# Fitting a minibinder to the helices and tail of ALG13

The binder covered a largely helical face of the UDP-N-acetylglucosamine transferase subunit ALG13 from Galdieria, along with its C-terminal tail. Nonpolar side chains shared this surface with charged ones.

Target sequence: MSLDMLTQNEEFRSQPLRKVFVTVGSTSFDELIITINNQSCLAAMHSRGVEEIKVQYGNGKVLPRTSYKEKLKMESFQYKSSIVEEFNWADLVISHGGAGSVLESLRAKKKLIIVVNKKLMDNHQLELAEAMTRNGYAILASTESLVETIKNVVSRPLKFVFLTL

Starting binder sequence: EEEEEEELSEDSLAELAVTILEEVFPDNKGYDIGDLGEVINEIVKENNLSEKEMSRLMIIVIKFLEEMEEEEEQ

Folding the sequences together gives this model.
Amino acid sequence: MSLDMLTQNEEFRSQPLRKVFVTVGSTSFDELIITINNQSCLAAMHSRGVEEIKVQYGNGKVLPRTSYKEKLKMESFQYKSSIVEEFNWADLVISHGGAGSVLESLRAKKKLIIVVNKKLMDNHQLELAEAMTRNGYAILASTESLVETIKNVVSRPLKFVFLTL
Amino acid sequence: EEEEEEELSEDSLAELAVTILEEVFPDNKGYDIGDLGEVINEIVKENNLSEKEMSRLMIIVIKFLEEMEEEEEQ
């Protein structure tokens, strides 16, 4: 078997970060929503080429912004019967790391940042996030590191590649 | 008969993980991780897995993949 059958086609590596979906599922993660609302985070996204952000804030109390300096289109919602369309729409997913969100990101073949919620993650959710990140399927962040993580997500290889035997 | 549903055991989840991997790798050719996600989703729906069971299943699948990569490095 050829060692160079492994390919990251141009579309996986060159996909622009124009559309970002932020999701906490049906949970509450106000600290993440606060971080997304911050000018430093929105400026970082805009500098990377982001034009649209959709935010699912779930059961949280902090409302996402509705705009940023007329440069970013921002929409939000609490719940939908299906969020498959949002995963397919996005170029980058930022998630609390629930199993459903992780699975949908894999299905849609999307770049995934998992933001650790130290107060709310159970052992299995944290273990899944660690397994995803150590294998290069996702990038692990905290609310404190999210801005820097966004700045670097395009310059880091993600393992979307085929397993070759 | 009780009305409460019981969660699947680790052994049952491991059997589902084997099924997933056999479906993804029927001829030992490489698949991307997104194609694995589709097969996982089918199994989750067919078995009505809870979010906890889904998380455990995904962890088991990833661990099997890690073992496969380690064997190739030897």

All structures and binding outcomes here were computed, and none was measured. Each trial mutated the reference, the best design up to that point. Mutations always belong to the 74-residue binder, and residues numbered 98 or higher belong to the target.

## Helix 3 and the central face

Trial 1 made E51I, E66Q and E72I along helix 3 and scored below the reference. E51 had hydrogen-bonded to the backbone of target A99, which isoleucine's side chain cannot do. E66 had formed a salt bridge with R134 and a hydrogen bond with N135, whereas neutral glutamine only grazed them. Position 72 lost a faint contact with T164. The missing polar bonds probably explained the decline.

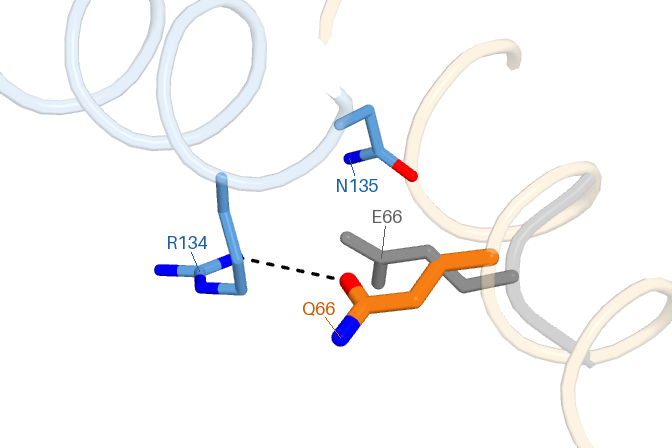
E66Q beside target R134 and N135, with the old side chain gray, the new one orange and target residues blue. Throughout, dashed lines are the polar contacts of just the one model drawn; some don't hold up in repeat predictions, and the text doesn't count them.

Trial 2 combined F25W in the loop with S55K and I62E in helix 3, and was predicted to bind far worse. No reliable pose emerged. Previously, F25 had rested on target L163, S55 had bonded to the H124 backbone, and I62 had nestled against A131, M132 and Y137. Burying a charge in that largely nonpolar patch was a plausible cause, though either larger substitution could have contributed.

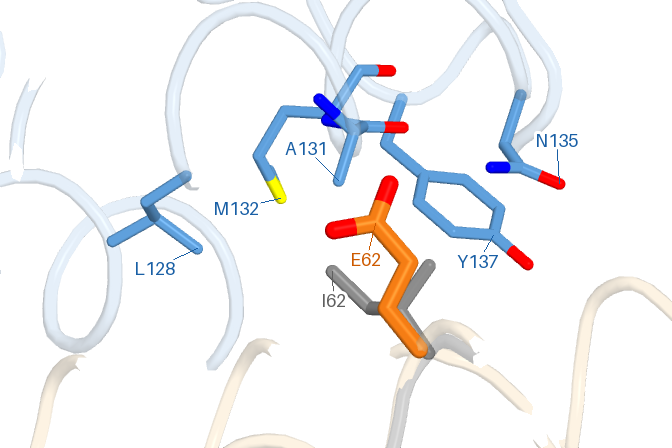
I62E laid onto the earlier pose, among target L128, A131, M132, N135 and Y137.

Trial 3, with G30W and Y31Q in the loop and M54E in helix 3, gave a poorer predicted binder. Tryptophan gained packing on target V161 and L163, but position 31 lost its backbone hydrogen bond to L163. Glutamate kept methionine's contact with A99 while abandoning nonpolar L103. Binder E38 and N41 also lost their hold on R107.

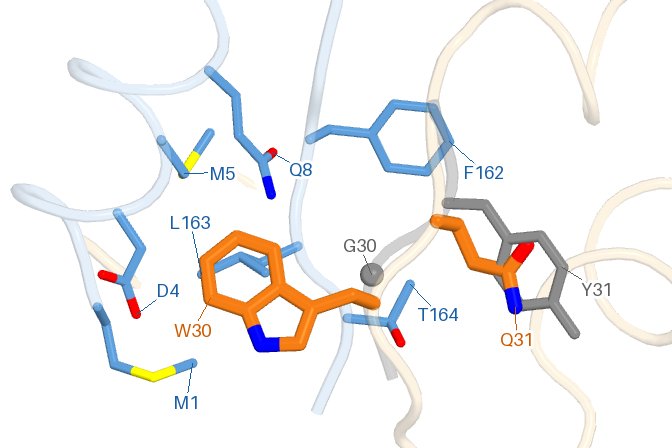
G30W and Y31Q near target F162, L163 and T164, with the old binder laid onto the new pose.

Trial 4 placed M58F, E66K and E72M in helix 3 and scored far below the reference. Phenylalanine retained contacts with target V102, L103 and L128 and added L106 and M132, while M72 reached L163. However, K66 gave up the bonds to R134 and N135 and brought a positive charge near K159. The E38–R107 salt bridge also disappeared. Extra packing apparently could not offset these changes.

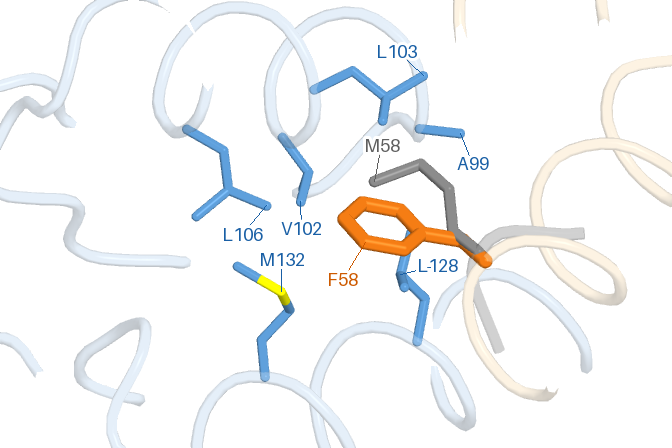
M58F among target V102, L103, L106, L128 and M132.

## The loop and helix 2

Trial 5 introduced F25L and N28G in the loop and S50E just before helix 3, leaving predicted binding about the same. The smaller loop residues lost their packing on target L163 and L165, and position 50 had no lasting contact in either form. Those tail contacts seemed dispensable, although a new salt bridge from binder R56 to E127 may have compensated.

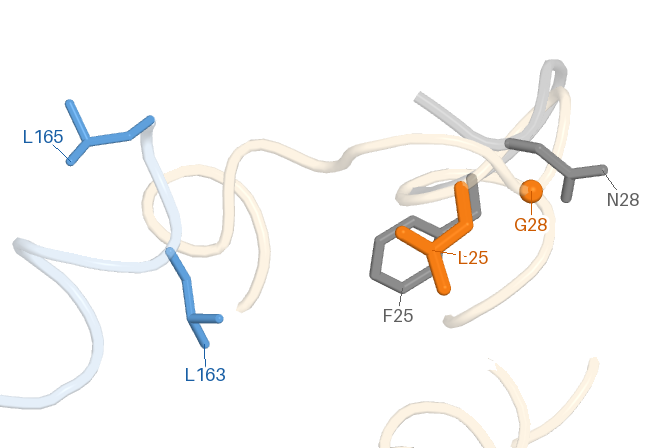
F25L and N28G near target L163 and L165.

Trial 6 brought together D32Y in the loop, E38M in helix 2 and E51N in helix 3. It was predicted to weaken binding. Tyrosine traded a salt bridge with target K109 for packing on F162. Methionine still lay against R107 but could not pair with its charge, and the shorter asparagine lost glutamate's bond to the A99 backbone.

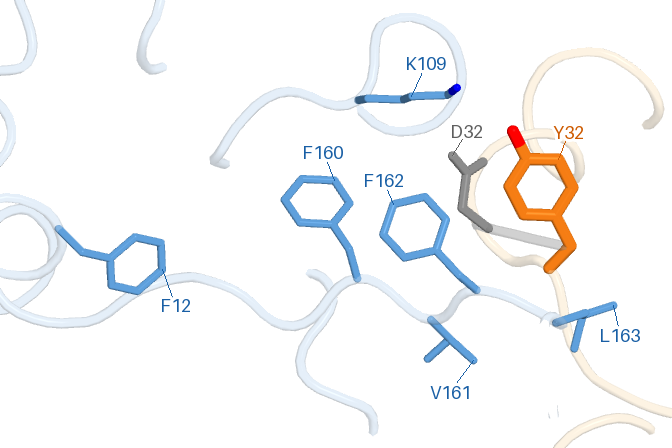
D32Y near target K109, F160 and F162.

In trial 7, N28G in the loop joined I33L and N41M in helix 2, and the design scored level with the reference. Glycine loosened the contact with target L165. Leucine preserved isoleucine's packing on L106 and Y137 and added F160, while position 41 moved from R107 to L103 and E104. These exchanges brought no clear net gain.

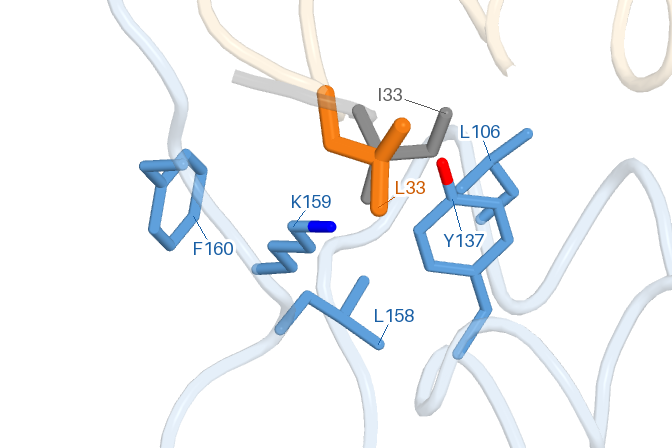
I33L beside target L106, Y137 and F160.

## The front of helix 3 and its neighbors

Trial 8 made E38G in helix 2 with E51I and L65F in helix 3, and was predicted to bind worse. Glycine removed the salt bridge to target R107, and isoleucine again lacked the bond to A99. The bulkier F65 only brushed Y137, offering little in return.

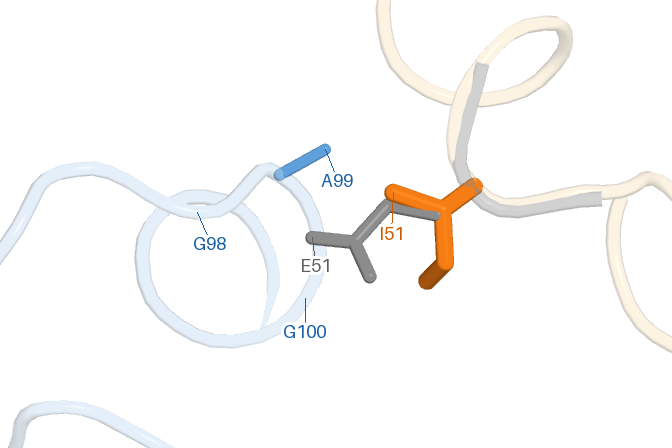
E51I beside target G98, A99 and G100.

Trial 9 changed helix 3 through E51Y, M58V and I62L, producing a poorer predicted binder. Tyrosine did not reproduce the bond to target A99. Valine, shorter than methionine, reached L128 but no longer V102 or L103. Leucine kept the contacts of I62, making it the least likely culprit. The E38–R107 salt bridge was also lost.

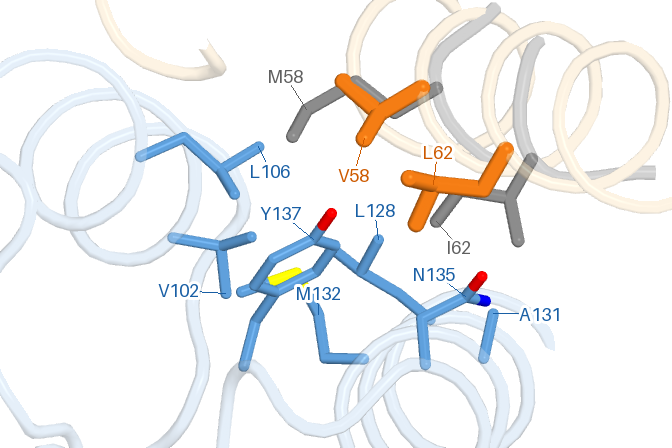
M58V and I62L facing target V102, L128, A131, M132 and Y137.

## Around the loop and the start of helix 2

Trial 10 combined Y31D in the loop, I33E in helix 2 and R56K in helix 3, with little change in predicted binding. Position 31 lost its backbone bond to target L163, and position 33 left L106 and Y137. Lysine packed on H124 as arginine had. The pose shifted, and the contacts did not explain why these losses were tolerated.

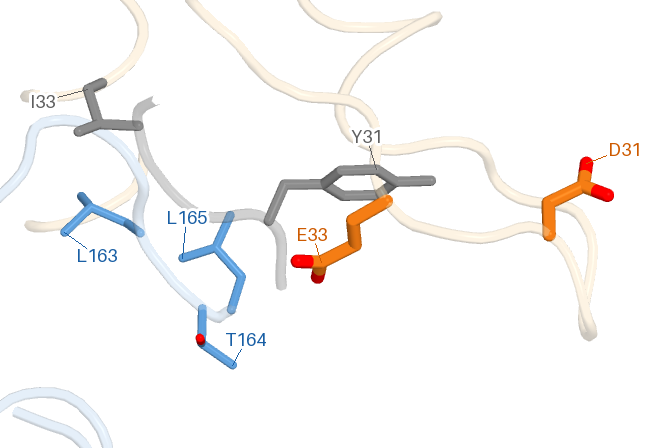
Y31D and I33E near target L163, T164 and L165, with the old binder laid onto the new pose.

Trial 11, carrying D32K in the loop and I33S and N41W in helix 2, also scored about even with the reference. The charge reversal removed the salt bridge to target K109, and serine lost isoleucine's nonpolar contacts. Tryptophan spanned L103 and R107, perhaps making up the difference, though the pose again moved.

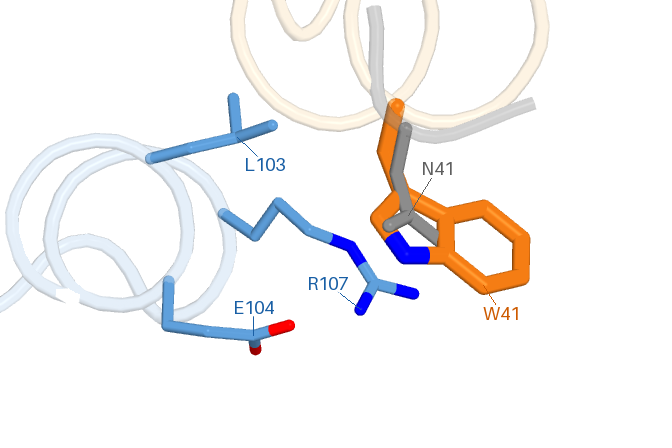
N41W beside target L103, E104 and R107.

Trial 12 introduced N28M in the loop, E38S in helix 2 and E51F in helix 3, and was predicted to weaken binding. Methionine lost contact with target L165, serine could not form the salt bridge to R107, and phenylalanine merely skimmed A99 and G100. Every replacement of E38 or E51 had accompanied a decline, suggesting that their polar bonds mattered, although neither was changed alone.

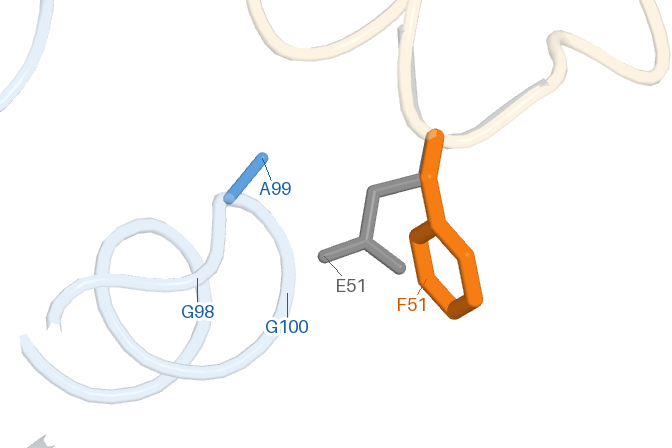
E51F beside target G98, A99 and G100.

Trial 13 made Y31F and D32E in the loop and G37A in helix 2. It was predicted to bind better and became the reference. F31 packed on target F162, and its backbone hydrogen bond moved there from L163. The longer E32 kept the salt bridge to K109 while reaching F160. Glycine had scarcely met the target, but alanine's methyl group rested on L106 and R107, and alanine also generally stabilizes helices. Binder R56 gained a salt bridge to E127. Any of these could have helped.

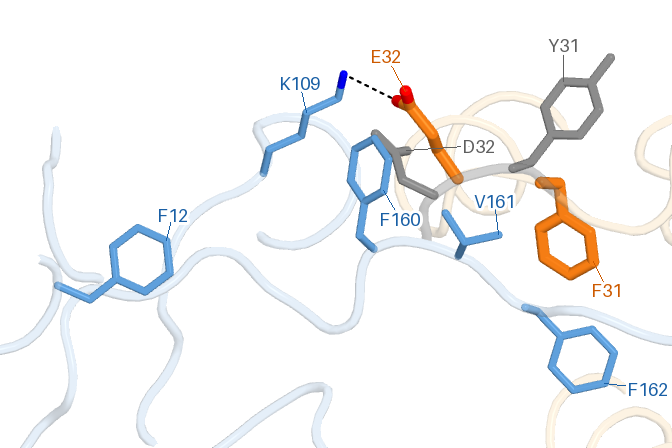
Y31F and D32E near target K109, F160 and F162.

Trial 14 added S12E in helix 1, K29P in the loop and E72A in helix 3, and scored about the same as the new reference. Position 12 stayed out of contact, and proline brushed the target's tail as lysine had. Alanine gave up packing on T164 and L165. Binder D35 gained a salt bridge to K109 while R56 lost its bridge to E127. These mutations were not kept.

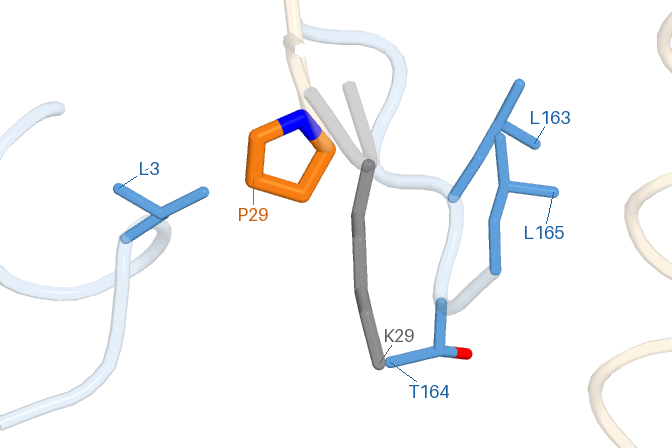
K29P near target L163, T164 and L165.

Trial 15 paired G34S in helix 2 with K52H and E71A in helix 3. Predicted to strengthen binding, all three were carried forward. Serine packed on target R107 and K109, which glycine had only grazed. Histidine, whose ring can donate or accept hydrogen bonds, bonded to and packed on H124, where lysine had made slight contact. Binder E51 gained a bond to the G100 backbone. Position 71 had no stable contact before or after, so the gain more likely came from positions 34 or 52.

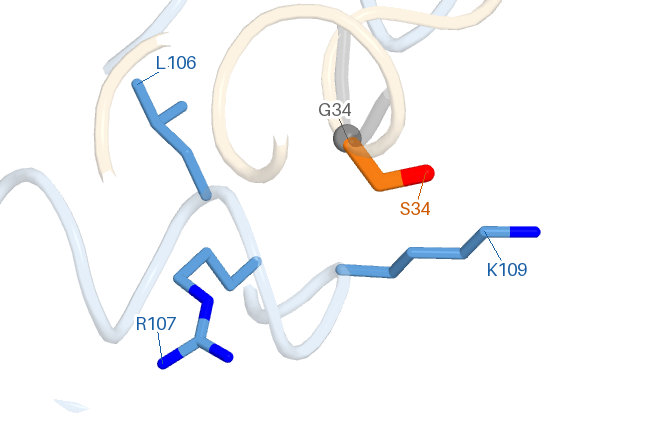
G34S beside target L106, R107 and K109.

## The middle of helix 2 and the end of helix 3

Trial 16 made F31S in the loop, A37D in helix 2 and E69F in helix 3, and scored far below the reference. No dependable pose was found. The mutations removed the ring that had packed on target F162, put a charge where alanine had met L106, and eliminated the acid that had paired with K159. Their separate effects could not be resolved.

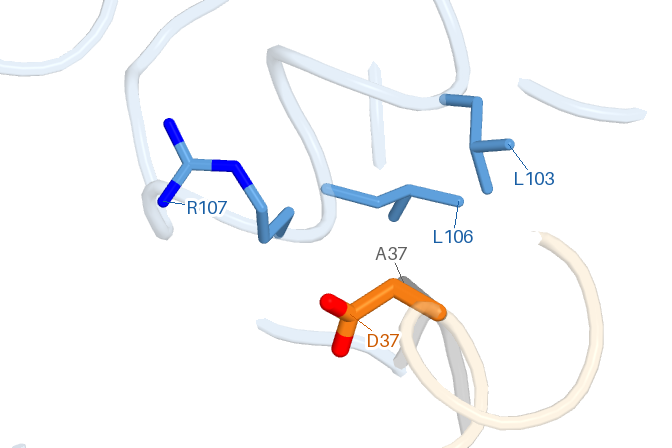
A37D near target L103, L106 and R107.

Trial 17, with A37S in helix 2 and L65Y and E69D in helix 3, was a much poorer predicted binder. Serine packed on target L103 and R107 but left L106, and binder E38 and N41 lost their interactions with R107. Tyrosine kept leucine's contact with F162. Aspartate, one carbon shorter than glutamate, lost both the K159 salt bridge and packing on F162, suggesting that reach mattered as well as charge.

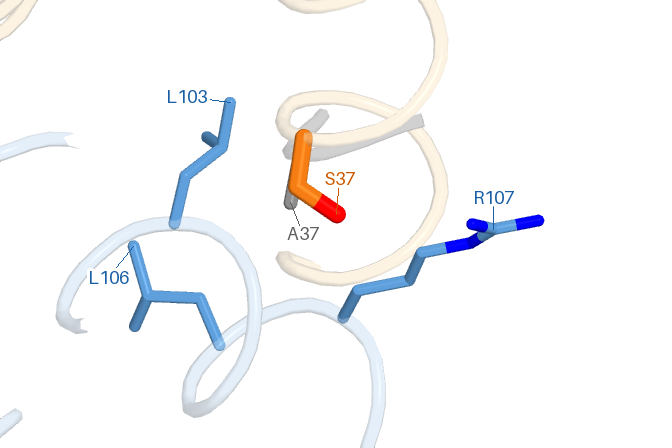
A37S near target L103, L106 and R107.

## What this target wants from a binder

The best design came from trial 15 and was predicted to bind better than the start, with a confidently modelled interface. It carried Y31F, D32E, G34S, G37A, K52H and E71A.

Final binder sequence: EEEEEEELSEDSLAELAVTILEEVFPDNKGFEISDLAEVINEIVKENNLSEHEMSRLMIIVIKFLEEMEEAEEQ

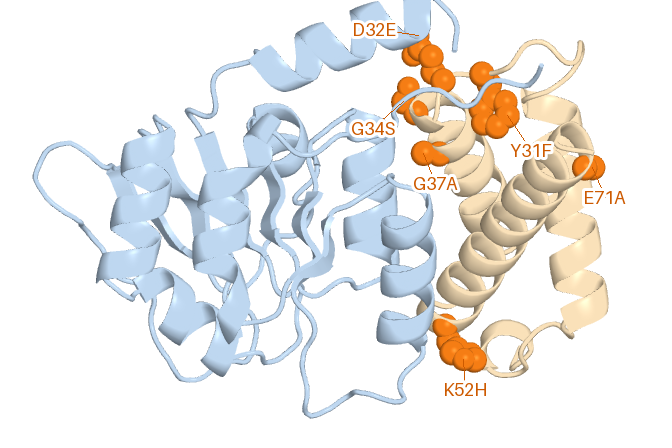
The final complex, with the target pale blue, the binder pale orange and side chains that differ from the start as orange spheres.

The predictions favored a nonpolar center, with binder M58 against target V102, L103 and L128, and I62 against A131, M132 and Y137. Around it, they favored glutamates: E38 for R107, E51 for the A99 and G100 backbone, E66 for R134 and N135, and E69 for K159.

The improved designs added close contacts while preserving those bonds. They placed an aromatic F31 on F162, an acidic E32 by K109, small residues at 34 and 37 against R107, and a hydrogen-bonding H52 at H124. Binder positions 25, 28, 33 and 41 appeared more tolerant.

Because mutations came in groups, each preference remained an inference. Taken together, the predictions argued against charge at binder position 62, polar residues at 37, a shortened side chain at 58, and above all replacing the glutamates at 38, 51, 66 and 69.